The target is a pectinesterase inhibitor domain-containing protein from Rosoideae, a subfamily of the rose family. The site is a mostly helical surface where aromatic and aliphatic side chains lie among charged and polar ones.

Target sequence: MADNLISQTCLKTPKPDVCVSSLESVPQSSNADIRGLALIMSDEVLKAKAQAARNIINELIKHSPSTQSLLACTDYYGIIIEFHIKKQAHDGITGVQPRKAAQQAMDDTVYLVNECNNGLGFSAGSPLTEMSTSVADIATITKAIVQILS

The starting design is a 94-residue minibinder: SDFELRKYEIRIIARVVVKKVSSEDPKNKRFGIMNIRGMARHFGLEDELLEIVADELEKNGFPELAKKVEKVVRGVNAGEEFTDEDVEELLKLL

All structures and outcomes here are computed, so each verdict reflects a prediction about the interface and no measured affinity.

## Variant 1: I12F

Binder I12, in helix 1, rests against target I79. What happens if it becomes an aromatic ring?

Result: Predicted affinity is lower than for the start. No reliable pose emerges, so crowding by the larger ring is only a possibility. I12 stays.

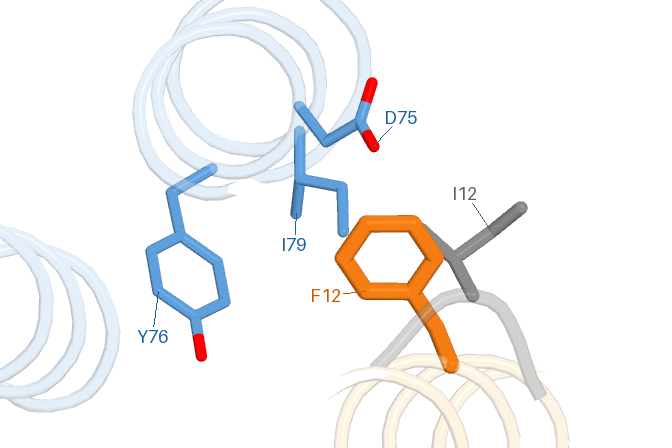
I12F near target D75, Y76 and I79, with the old side chain gray, the new one orange and target residues blue. Each close-up shows one of several predicted models, with close polar atoms joined by dashes; the text follows the consensus of the predictions, so the two can differ.

## Variant 2: H42Y

In helix 2, binder H42 lies against target D107, D108 and Y111 and hydrogen-bonds to D108. Can tyrosine do the same job?

Result: The variant scores below the start and is dropped. Its placement is uncertain, but tyrosine's longer reach may put its hydroxyl beyond the spot where histidine meets D108.

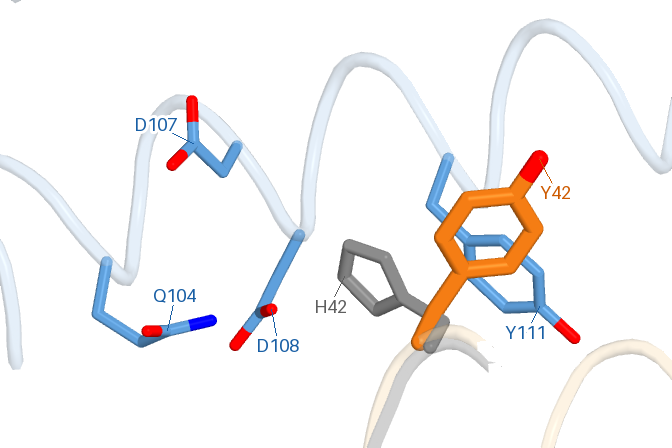
H42Y overlaid on the earlier pose, with target Q104, D107, D108 and Y111.

## Variant 3: K19Y

Binder K19, in helix 1, only grazes target Q68. How does a tyrosine fare here?

Result: This is expected to be a weaker binder, so K19 stays. There is no dependable model of the complex, and the faint original contact does not explain the loss.

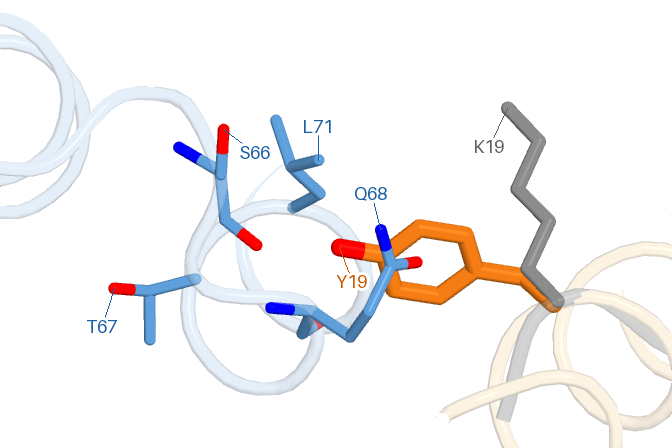
K19Y overlaid on the earlier pose, with target S66, T67, Q68 and L71.

## Variant 4: D2L

Near the beginning of helix 1, binder D2 brushes target Q97, a loop residue. What comes of trading its charge for a hydrophobic side chain?

Result: Predicted affinity is far higher, making this the best design so far. L2 packs against target P98, K100 and A101, probably because leucine tolerates burial better than aspartate. Binder L5 also gains target Q97, binder Y8 gains target F83, and binder E9 trades packing on target I79 for D108.

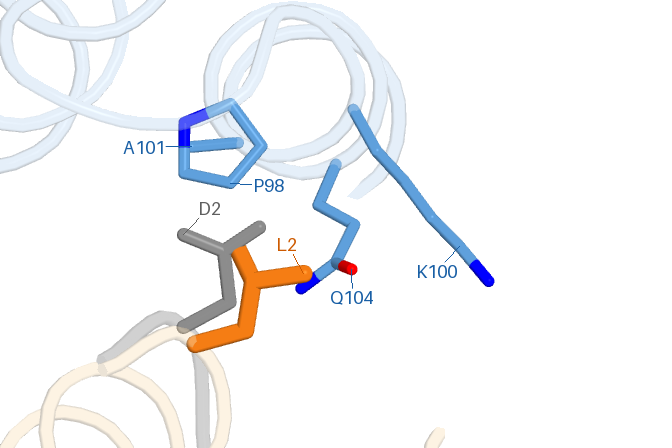
D2L with target P98, K100, A101 and Q104, the old binder overlaid on the new pose.

## Variant 5: H42F

Binder H42 still touches target D107 and Y111 and hydrogen-bonds to D108. How does a purely nonpolar ring compare?

Result: It is far inferior by the score, and H42 is kept. The binder cannot be placed with confidence. Phenylalanine cannot make the bond to D108, which plausibly contributes, although tyrosine suggests that merely having a donor is not enough.

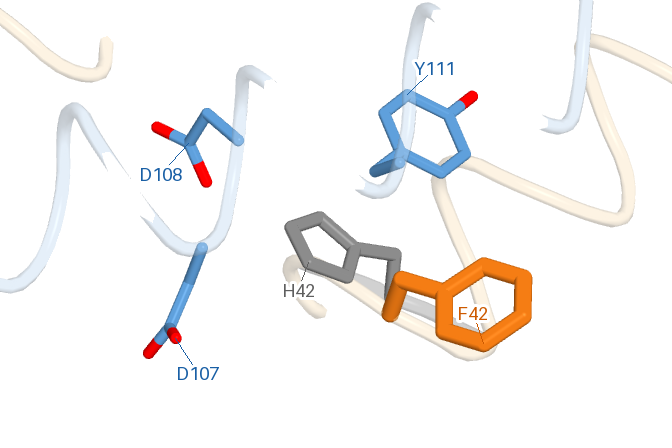
H42F overlaid on the earlier pose, with target D107, D108 and Y111.

## Variant 6: Y8E

Binder Y8, in helix 1, leans on target F83. What does an acidic side chain do in its place?

Result: The mutation is computed to be favorable and is carried forward. E8 still contacts F83. Binder L5 exchanges target F83 for K87, and binder E9 gains a hydrogen bond to target Q88, while binder I13 and H42 lose packing on target L112 and D107, respectively. The gain may come from these adjustments, or from placing a negative charge in the region of target K87.

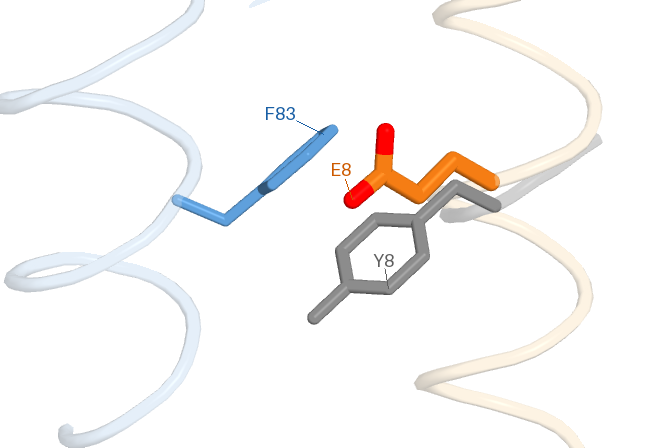
Y8E beside target F83.

## Variant 7: N28D

Binder N28, in helix 2, makes glancing contact with target Q68 and S69. Does turning its amide into a carboxylate matter?

Result: The variant scores below the best design so far and is set aside. The binder adopts a different pose, where D28 hydrogen-bonds to target Y111 but sits near target E115. Repulsion between the acids may offset the new bond, though the altered pose clouds that reading.

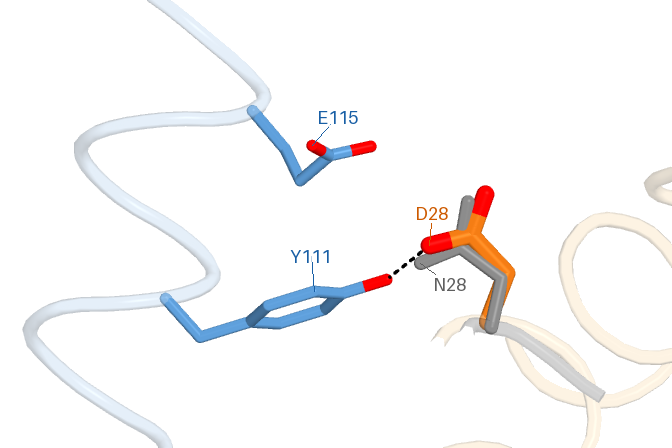
N28D with target Y111 and E115, the old binder overlaid on the new pose.

## Variant 8: E8W+I13L

Binder E8 contacts target F83, while binder I13, also in helix 1, hardly reaches target I79 and L112. How do tryptophan and leucine serve at these positions?

Result: The pair is expected to give a stronger binder, and both mutations are kept. W8 lies on target I79, and L13 fits against target Y76, I79 and L112. Binder L5 and E9 regain target F83 and I79, respectively, while binder L2 leaves target K100 and A101 and takes over Q97 from L5. Fuller coverage of the hydrophobic patch is a likely reason, but neither mutation can be credited alone.

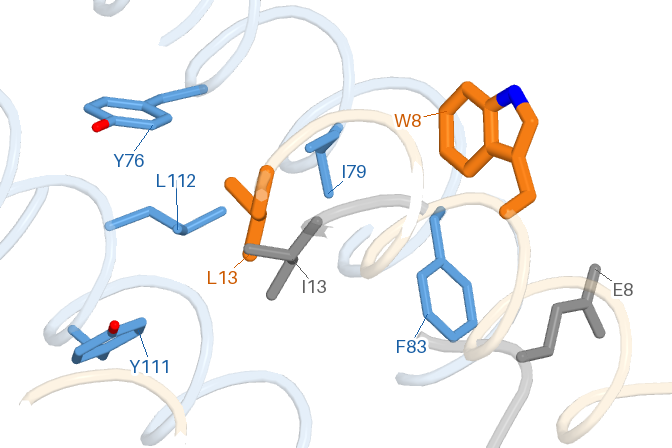
E8W+I13L with target Y76, I79, F83, Y111 and L112.

## Variant 9: K20F+F43Y

Binder K20, in helix 1, skims target A72 and Y76, and binder F43, in helix 2, sits against target Y111. What do a new ring and an added hydroxyl bring?

Result: Predicted affinity is about the same, and neither mutation is adopted. F20 packs against target Q68, S69 and A72, and Y43 keeps Y111. Binder K19 and F31 gain target Q68 and N118, respectively. More contacts need not mean a better prediction.

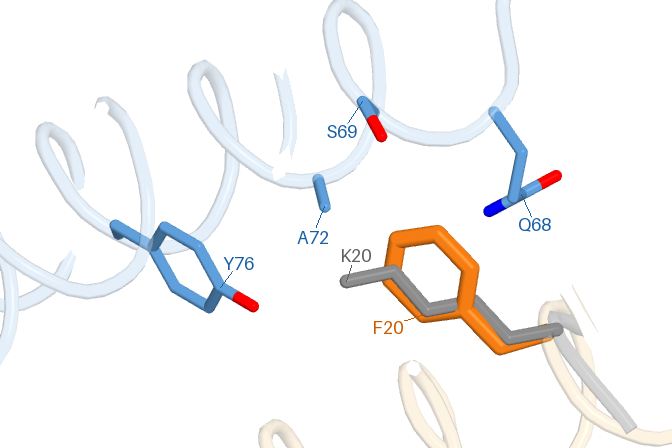
K20F with target Q68, S69, A72 and Y76.

## Variant 10: N35T+G38R

In helix 2, binder N35 hydrogen-bonds to target E115, and binder G38 scarcely meets target Y111. What follows when they become threonine and arginine?

Result: The pair is computed to be strongly unfavorable and is discarded. In a different pose, R38 touches target F83, hydrogen-bonds to Q88 and forms a salt bridge with D108, while T35 has no consistent partner. Losing the E115 bond, adding bulk at position 38, or both may upset the earlier arrangement.

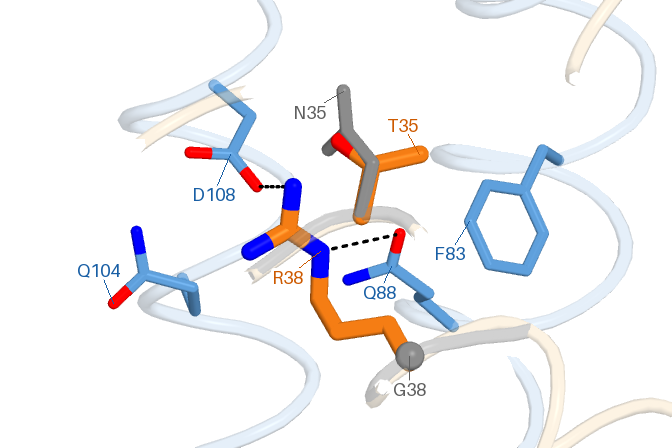
N35T+G38R with target F83, Q88, Q104 and D108, the old binder overlaid on the new pose.

## Variant 11: R6T+L13I

In helix 1, binder R6 forms a salt bridge with target D108, and binder L13 contacts target Y76, I79 and L112. How do two beta-branched residues compare?

Result: Predicted affinity is far lower, so R6 and L13 remain. The binder sits differently, with I13 on target I79 and F83 and T6 making no lasting contact. The lost salt bridge and the changed hydrophobic fit could each contribute.

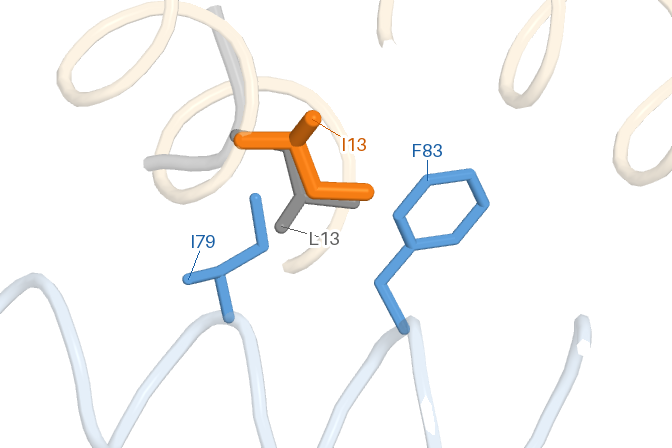
L13I with target I79 and F83, the old binder overlaid on the new pose.

## Variant 12: R6K+K19S

Binder R6 pairs with target D108, while binder K19 just reaches target Q68. What if the first becomes lysine and the second serine?

Result: This is expected to be a much weaker binder and is not kept. No trustworthy pose is found. Lysine retains the charge but may lack arginine's reach and bonding geometry, though an effect of K19S cannot be excluded.

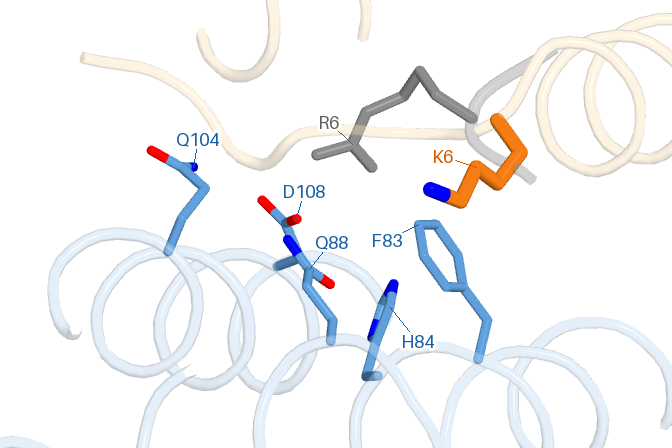
R6K overlaid on the earlier pose, with target F83, H84, Q88, Q104 and D108.

## Variant 13: G38F+H42E

Binder G38 lightly touches target Y111, and binder H42 contacts target D107 and Y111 while bonding to D108. How does this surface receive a phenylalanine and a glutamate?

Result: The variant scores far below the best design so far and is dropped. Its pose is unresolved. E42 would probably face two target acids, and F38 might crowd Y111, but these effects cannot be separated.

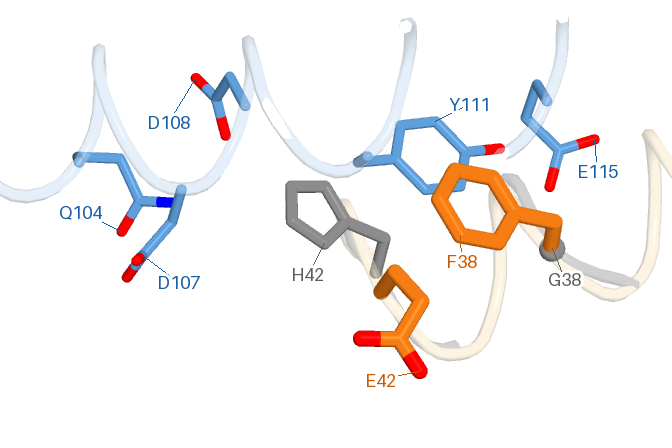
G38F+H42E overlaid on the earlier pose, with target Q104, D107, D108, Y111 and E115.

## Variant 14: L5M

Binder L5, in helix 1, nestles against target F83 and K87. Does a more flexible methionine make a difference?

Result: The score is essentially unchanged, and L5 stays. M5 reaches the same two residues, suggesting that either hydrophobic side chain fills this space.

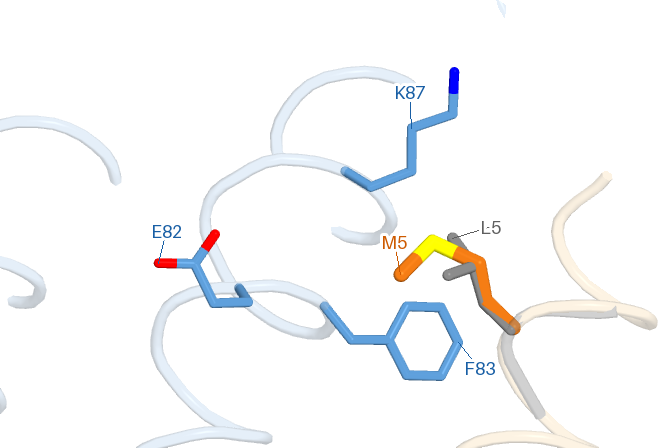
L5M with target E82, F83 and K87.

## Variant 15: W8K

Binder W8 covers target I79. What is the effect of a long, positively charged side chain here?

Result: The variant is far inferior by the score, so W8 is retained. K8 contacts target F83 instead. Binder L5 and I12 gain target Q88 and F83, respectively, and binder K19 forms a salt bridge with target D75. Losing the ring may be costly, but since glutamate outscores tyrosine here, the positive charge may also be to blame.

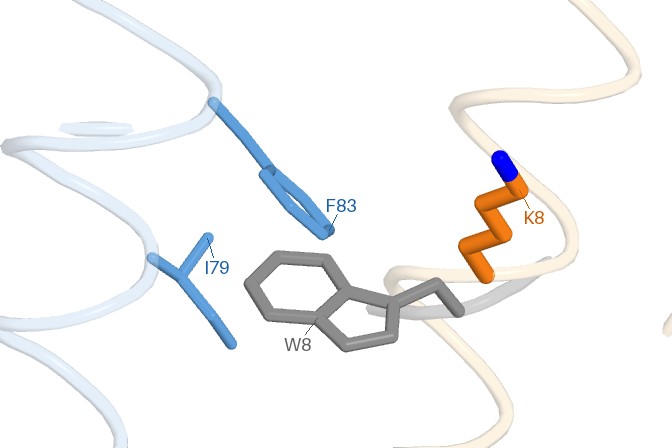
W8K with target I79 and F83.

## Variant 16: L5V+E9D

Binder L5 touches target F83 and K87. One turn along, binder E9 lies on target I79 and F83 and hydrogen-bonds to H84, close to the like-charged D108. What happens when each loses a carbon?

Result: Predicted affinity is much lower, and neither mutation is kept. The pose shifts, leaving V5 only grazing target Q88. D9 keeps the H84 bond and stays near D108 but loses its packing. Binder L2 and I12 lose target Q97 and D75, respectively. Reach probably matters at one or both mutated positions.

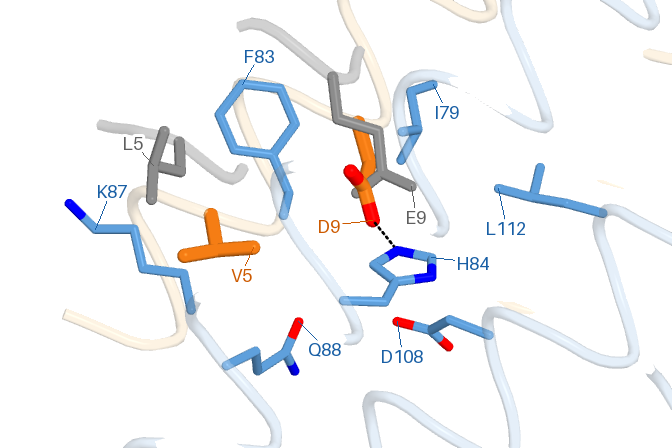
L5V+E9D with target I79, F83, H84, K87, Q88, D108 and L112.

## The best design and what the target wants

The best design overall is variant 8, which differs from the start by D2L+Y8W+I13L. It scores far above the start, and its interface is confidently predicted.

Final sequence: SLFELRKWEIRILARVVVKKVSSEDPKNKRFGIMNIRGMARHFGLEDELLEIVADELEKNGFPELAKKVEKVVRGVNAGEEFTDEDVEELLKLL

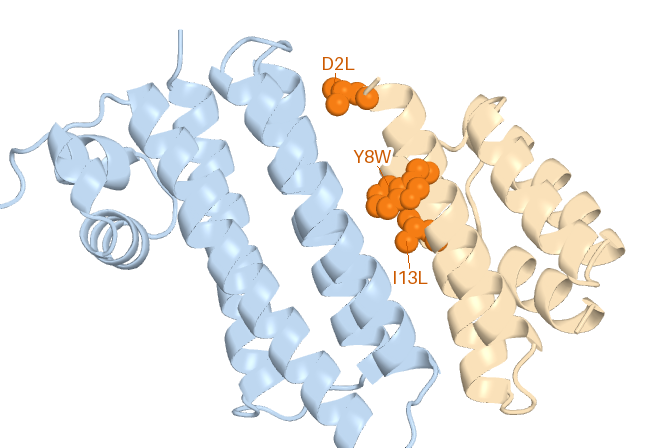
The final complex, with the target pale blue, the binder pale orange and side chains that differ from the start as orange spheres.

The predictions favor a binder whose helix 1 covers the target's hydrophobic patch of A72, Y76, I79, F83 and L112. That means leucine or methionine at binder position 5, together with W8, I12, L13 and V16, plus leucine at position 2 beside the target's Q97 loop. Binder R6 supplies a salt bridge to target D108, and binder E9 combines packing with a hydrogen bond to target H84.

On helix 2, they favor keeping H42 and N35, which hydrogen-bond to target D108 and E115, respectively. Target Y111 is held by binder F43 and a backbone hydrogen bond involving binder M39, while binder F31 rests on target G119.

In the binder, the predictions argue against phenylalanine at 12, tyrosine or phenylalanine at 42, lysine at 8, tyrosine at 19 and aspartate at 28. Paired mutations also caution against replacing R6, adding bulk at 38, putting an acid at 42, or shortening positions 5 and 9 together.